Refining a minibinder against a UPF0113 domain-containing protein

The target is a UPF0113 domain-containing protein from the TACK group, modelled with this sequence: MKAKAITNFLSGLGVPLVINPDLVIEKNGRYYLTNPVLKQIIRQDFFYAGVFLGKVKNGKFFPSFNLLTMISKKGANRIIIDKKSAWLFICGRDILVKGVIRILGPAKKNSNVLVVNEFGECLGFGKIVGNLSNKERSNDVAVQNVSDIGDFLRRER

The starting design is a minibinder of 67 residues: SEEEEERLFYEIISLMQELSDKVGISITTMMYILQGVAAELSEEGGSNIEIMRAQKEVLEQILEENQ

Predicted starting complex, target first:
Amino acid sequence: MKAKAITNFLSGLGVPLVINPDLVIEKNGRYYLTNPVLKQIIRQDFFYAGVFLGKVKNGKFFPSFNLLTMISKKGANRIIIDKKSAWLFICGRDILVKGVIRILGPAKKNSNVLVVNEFGECLGFGKIVGNLSNKERSNDVAVQNVSDIGDFLRRER
Amino acid sequence: SEEEEERLFYEIISLMQELSDKVGISITTMMYILQGVAAELSEEGGSNIEIMRAQKEVLEQILEENQ
Repeated sequence: MKAKAITNFLSGLGVPLVINPDLVIEKNGRYYLTNPVLKQIIRQDFFYAGVFLGKVKNGKFFPSFNLLTMISKKGANRIIIDKKSAWLFICGRDILVKGVIRILGPAKKNSNVLVVNEFGECLGFGKIVGNLSNKERSNDVAVQNVSDIGDFLRRER
Repeated sequence: SEEEEERLFYEIISLMQELSDKVGISITTMMYILQGVAAELSEEGGSNIEIMRAQKEVLEQILEENQ
């Protein structure tokens, strides 16, 4: 299978070129980033083959914590949220307009966006559902929680 | 049980918040530590609850050592 799900996900976050799809391998719905040397060795469908990027389930791509951290450092579309919102987000809550400190990159409705704390750490990602700049509607949901580090703790064993 | 797993989850999050606030340990560092515990115990056949208890204990130890 080609790495189309990963490349679509990355393109939606404004970083279409940060992963070379020729170095992505798939095993049982899980996707890994390799290098040219490892790819030559692992033709036997063997073993752990590189950095885990995520998995596909029911046609949807679920990124790993490592992938989200990597692309946040490479300039993916992201928002910076305040401390209270960060811990609520980690617990599964949505992000209200009032919790958004900064918007970095395009913020179109229905687009994905990385969620980052004040220290620059990626906490997950969400879907933009509101106007992030409308302070008059500060209690509206701005970003729906799609995946957070609480999910990674429960699912990435 | 799912109730015990949920309780452990919130205890872990609470410890992470306390370590962040009082010690200044980054969330990224704590995630690497917790994922390492999970990987080690999963390889040994540990259950999800055993993994979460170990993760809680590691964070408790770090908090105690840094107060």

All structures and binding outcomes here come from prediction, and none from measurement.

The first candidate carries S26->H. Judged against the template, meaning the best design so far, its predicted hold on the target is looser. Binder S26 sits in a loop and hydrogen bonds to target E121, which histidine only grazes. Binder I27 and T28 gain some packing, but M31 loses target F65, suggesting that the larger side chain shifts how helix 2 sits. The starting design remains the template.

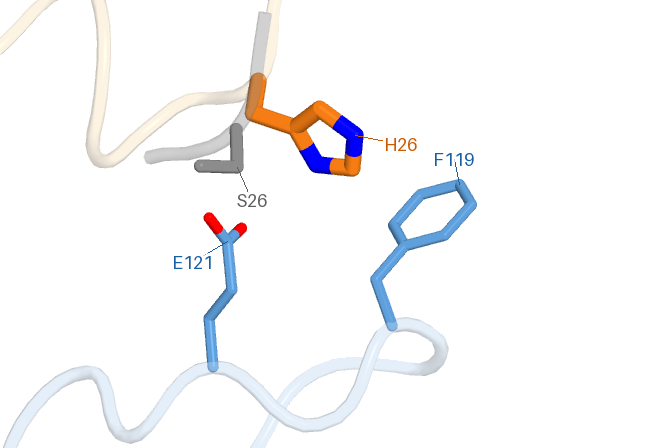
S26->H near target F119 and E121, with the old side chain in gray, the new one in orange and target residues in blue. In every panel, a dashed line is a polar contact in that particular model; the text follows the consensus of the predictions, so the two can differ.

With S26->T, the modelled bond with the target is about as strong as in the template. Threonine also gives up the hydrogen bond to target E121, so that loss alone probably does not explain the histidine result. Size may matter more in this loop. The template keeps serine.

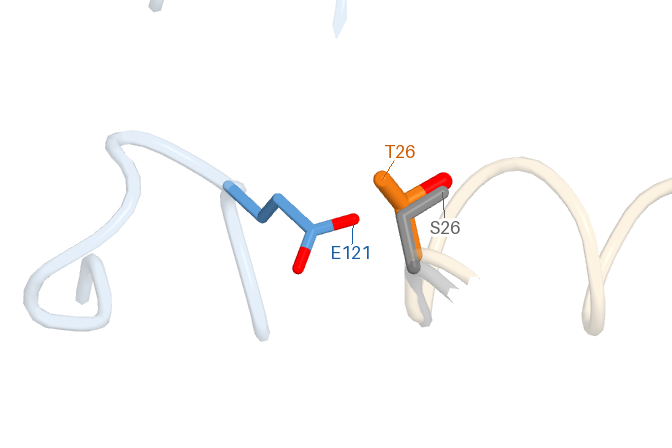
S26->T beside target E121.

For S20->Q, the affinity prediction is an improvement over the template. Serine, on binder helix 1, hardly reaches target W87. The longer glutamine both packs against that tryptophan and hydrogen bonds to it, which likely accounts for the gain. This candidate becomes the template.

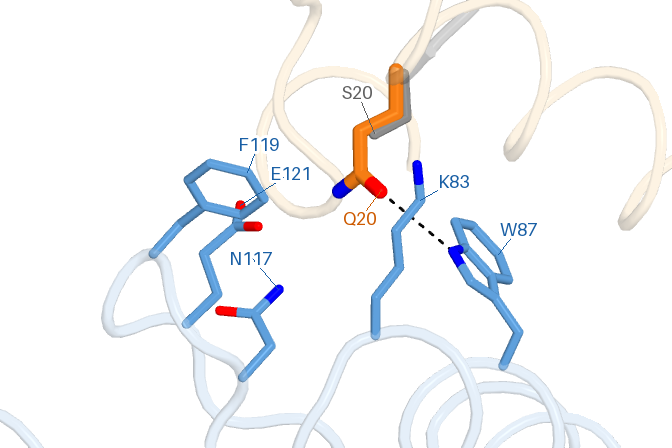
S20->Q with target W87 and nearby K83, F119 and E121.

The binder with Y32->N + Q35->L + S42->R is expected to bind far more avidly than the template. All three swaps lie on helix 2. Leucine packs against target F65, which glutamine only brushed, while position 32 trades a faint contact with target N66 for a faint one with F65. R42 replaces a serine that had no lasting contact and brings a positive charge near target R157, normally an unfavorable pairing. Binder I13 also gains target C91, and binder M31 gains target F152. Better hydrophobic packing is a plausible cause, but no swap is tested alone. All three enter the template.

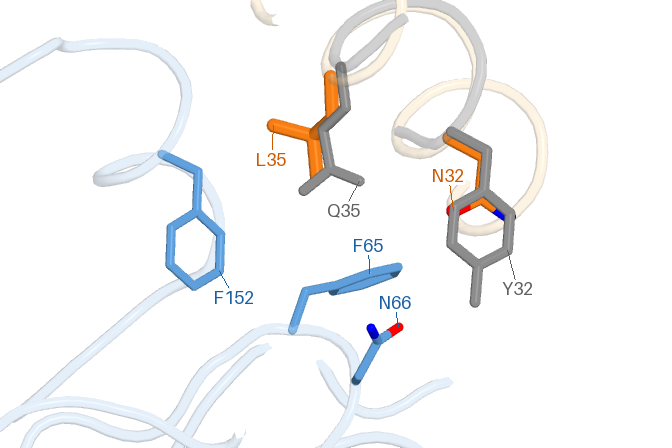
Q35->L and Y32->N with target F65, N66 and F152.

Next comes E40->I + I49->T + V58->T, whose computed hold is looser than the template's. These positions on binder helices 2 and 3 have no stable contact with the target before or after, so contacts do not explain the decline. An effect on the binder's own fold is possible. The swaps are dropped.

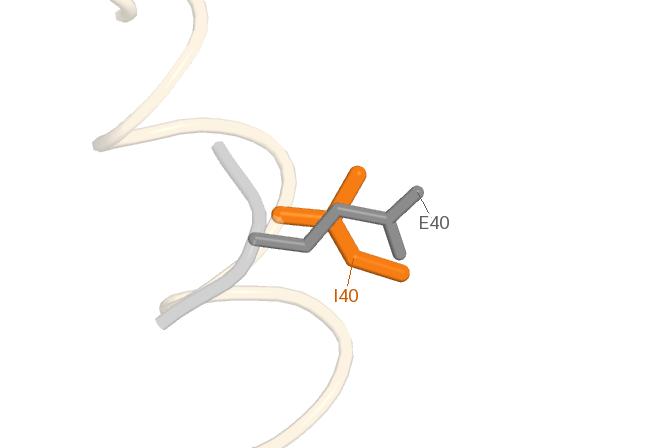
E40->I, with no target residue close enough to draw.

In the S26->A + L34->M + L35->M candidate, the predicted bond is far weaker than in the template. Binder position 26 by now only skims target E121, as serine or alanine, and position 34 keeps its packing against target L153. M35, however, rests on target F152 instead of F65. Binder M31 loses F65 too, although T28 gains packing on target E121. Uncovering the aromatic ring of F65 may be the main cost, but the swaps cannot be separated. None is kept.

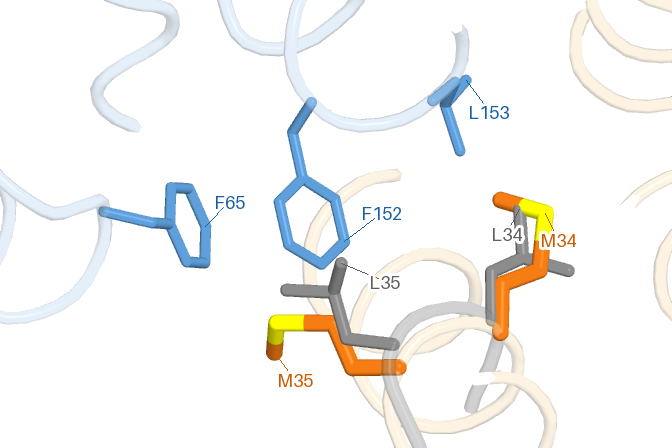
L35->M and L34->M with target F65, F152 and L153.

For I13->V + I27->V + N48->Q, predicted affinity shows no real departure from the template. Valine is one carbon smaller than isoleucine, yet on helix 1 it still reaches target W87 and C91. At the start of helix 2, V27 loses target L123 but retains W87 and the backbone hydrogen bond to E121, and binder S26 regains its own bond to E121. On helix 3, N48 packs against target R155 and hydrogen bonds to its backbone, whereas Q48 bonds to the backbone of L153. These conservative changes seem tolerated together, and the template stands.

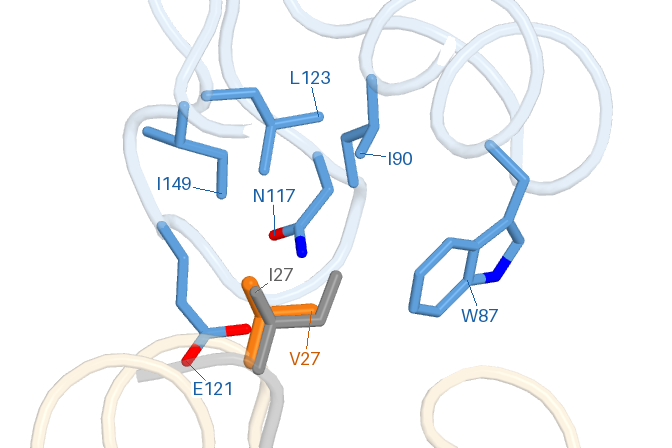
I27->V among target W87, I90, E121, L123 and I149.

The binder with Q17->Y + Q20->W + I27->H is predicted to bind far less avidly than the template. All three original side chains lie against target W87, with Q20 also hydrogen bonding to it. The candidate cannot be placed reliably on the target, so its contacts are unknown. Three new rings may simply crowd the tryptophan. The swaps are discarded.

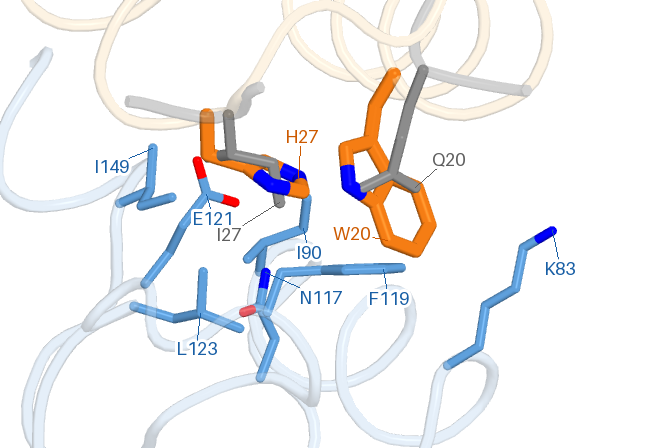
I27->H and Q20->W with target residues including K83, F119, E121 and L123.

With I13->V + N48->Q + I49->T, the modelled hold is neither clearly firmer nor looser than the template's. V13 again preserves packing on target W87 and C91, and Q48 again exchanges target R155 for the L153 backbone. Binder position 49 stays off the interface. Its threonine is tolerated here, hinting that the earlier decline involving I49->T owed more to E40->I or V58->T. The template is unchanged.

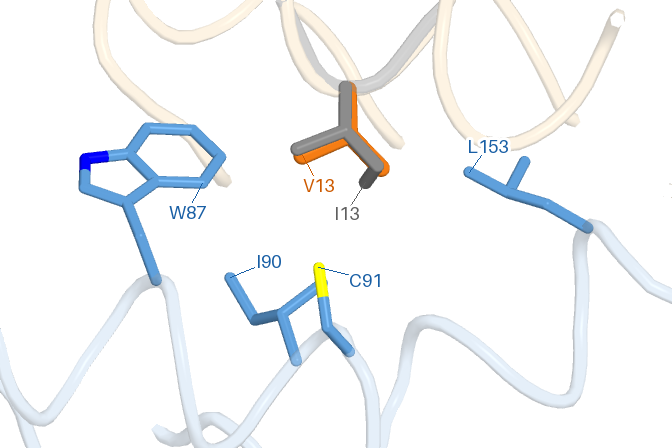
I13->V with target W87, I90, C91 and L153.

In the E60->Q candidate, the computed bond is about as strong as in the template. Neither side chain at this helix 3 position engages the target, which probably explains why removing the charge matters little. E60 stays.

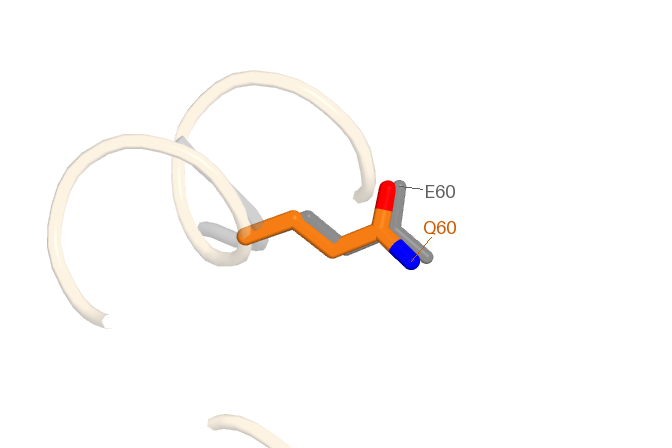
E60->Q, too far from the target for any of its residues to appear.

For I27->V alone, the affinity prediction is essentially level with the template. As before, valine lets go of target L123 while keeping W87 and the backbone bond to E121, and binder S26 hydrogen bonds to E121. Either the L123 contact is dispensable or the regained bond offsets it. The template retains isoleucine.

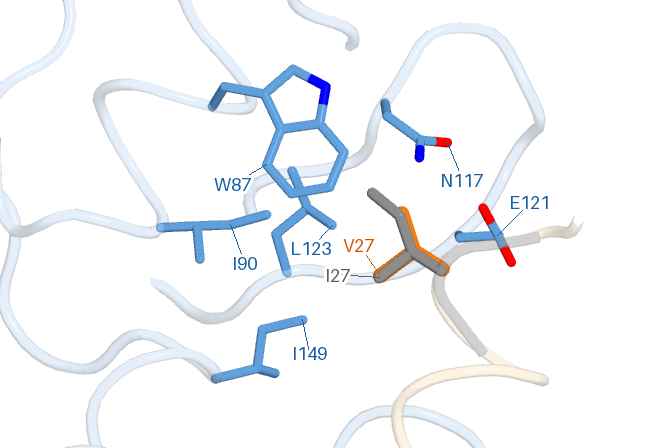
I27->V with target W87, E121, L123 and their neighbors.

The binder with I27->W is expected to bind far less avidly than the template. Isoleucine fits against target W87 and L123 while its backbone bonds to E121, but with tryptophan no dependable binding arrangement emerges. Since valine is tolerated, the likely problem is bulk: a hydrophobic side chain must also fit the available space. The swap is not carried forward.

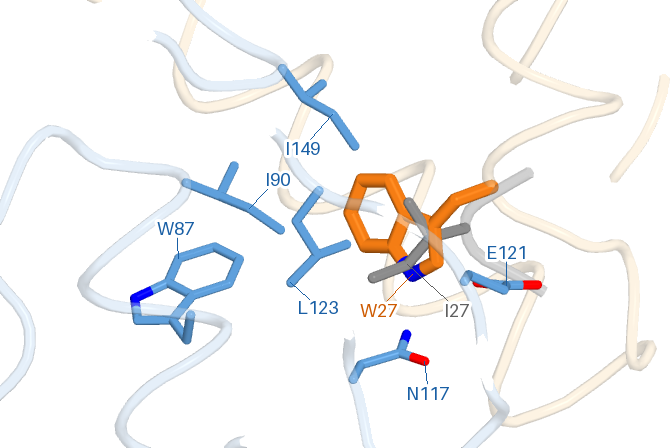
I27->W among target W87, I90, E121, L123 and I149.

With F9->S + Q17->F + N32->E, the predicted hold is far looser than the template's. Binder F9, on helix 1, spreads across target C91, G150, L153 and R154, while Q17 leans on W87 and N32 just grazes F65. The candidate's placement is too uncertain to read new contacts. Losing the broad phenylalanine ring is a reasonable suspect, though either other swap could contribute. The template stays.

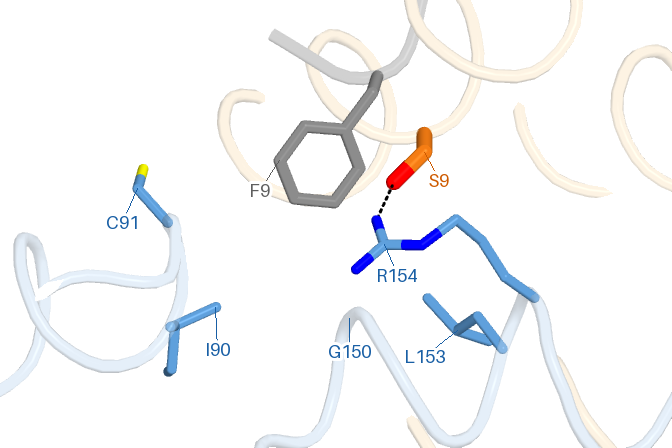
F9->S with target I90, C91, G150, L153 and R154.

In the F9->S + L35->I + A38->D candidate, the modelled bond is far weaker than in the template. Serine still meets target L153 and R154 but loses C91 and G150, and I35 moves from target F65 to F152. D38, replacing a helix 2 alanine with no steady contact, packs against target F152 and forms a salt bridge with R155. Binder I12 and I13 pick up target L153 as M31 and L34 lose it. The hydrophobic interface appears rearranged, and the new salt bridge does not rescue the candidate, which is set aside.

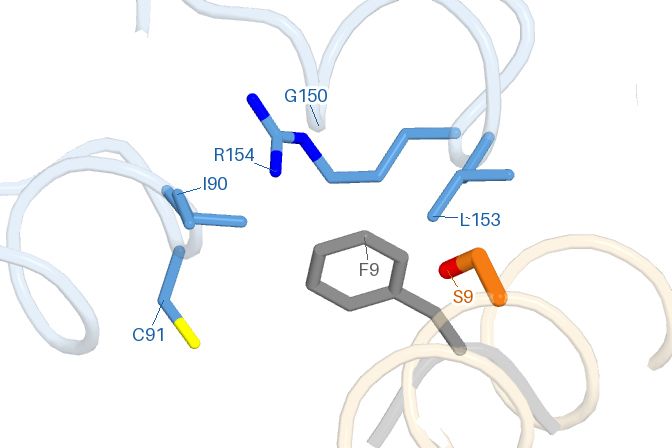
F9->S facing target C91, G150, L153 and R154.

For Q17->W + Q20->D + N48->E, predicted affinity declines from the template. W17 and D20 both still pack against target W87, but the shorter aspartate lacks glutamine's hydrogen bond. E48 gives up asparagine's packing and backbone bond with target R155 and only brushes R157. Either loss could explain the result, and an effect of W17 cannot be excluded. The template is retained.

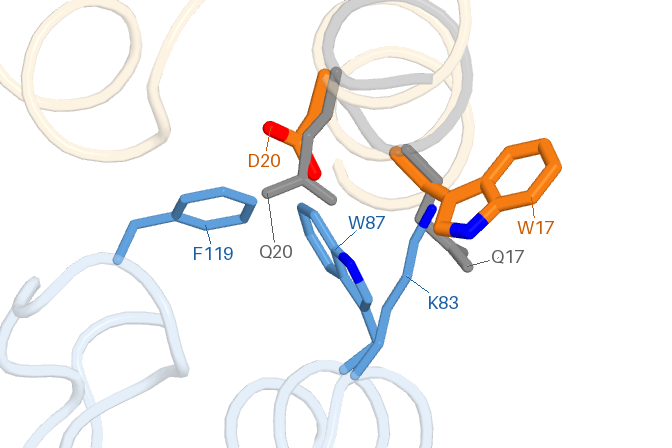
Q20->D and Q17->W with target K83, W87 and F119.

The binder with F9->H + Q20->E + S26->T is predicted to bind far less avidly than the template. It has no trustworthy modelled position, so only the old contacts offer clues. Histidine puts a more polar ring where F9 covered target C91, G150, L153 and R154, and glutamate puts a charge where Q20 bonded to target W87. S26->T was neutral in the starting design, making the other two swaps likelier causes. None is adopted.

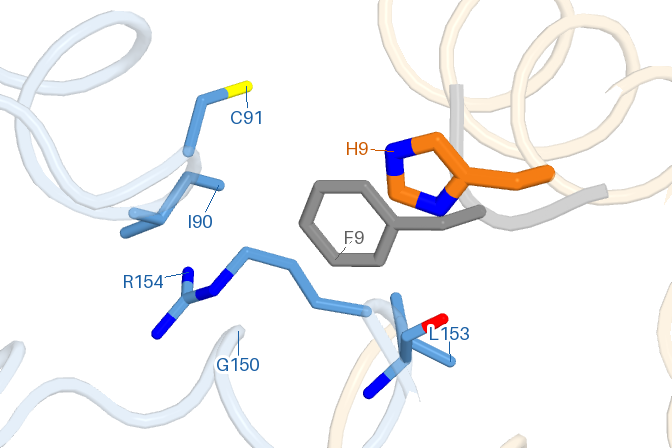
F9->H with target I90, C91, G150, L153 and R154.

The best design overall carries S20->Q + Y32->N + Q35->L + S42->R. It is predicted to bind far better than the start, with a confidently modelled interface.

Its sequence is: SEEEEERLFYEIISLMQELQDKVGISITTMMNILLGVAAELREEGGSNIEIMRAQKEVLEQILEENQ

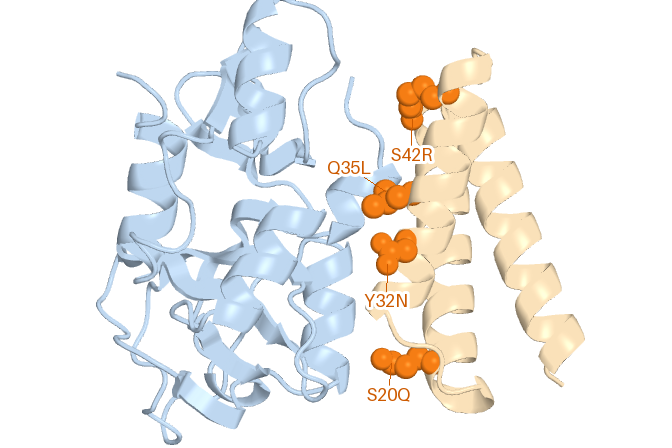
The whole final complex, with the target in pale blue, the binder in pale orange and side chains that differ from the start as orange spheres.

The predictions favor a binder that covers two largely hydrophobic regions of this target, one around W87 and C91 and the other around F65, F152 and L153. On binder helix 1, that means a broad nonpolar ring at F9, isoleucine or valine at 13, and Y10, M16 and Q17 packing alongside. Glutamine at 20, long enough to pack against and hydrogen bond to target W87, is the one gain traced to a single swap. On helix 2, the predictions favor isoleucine or valine at 27, with M31, L34 and L35 covering the second region. Polar contacts complete the modelled interface: binder D21 with target K83, the I27 backbone and T28 with target E121, and N48 with target R155.

The predictions disfavor histidine at binder position 26 and, strongly, tryptophan at 27. With less certainty, because the swaps came in groups, they also argue against replacing F9 with a polar residue, putting aromatic rings at 17 or 20, making 20 acidic, or changing L35 in ways that leave target F65 uncovered.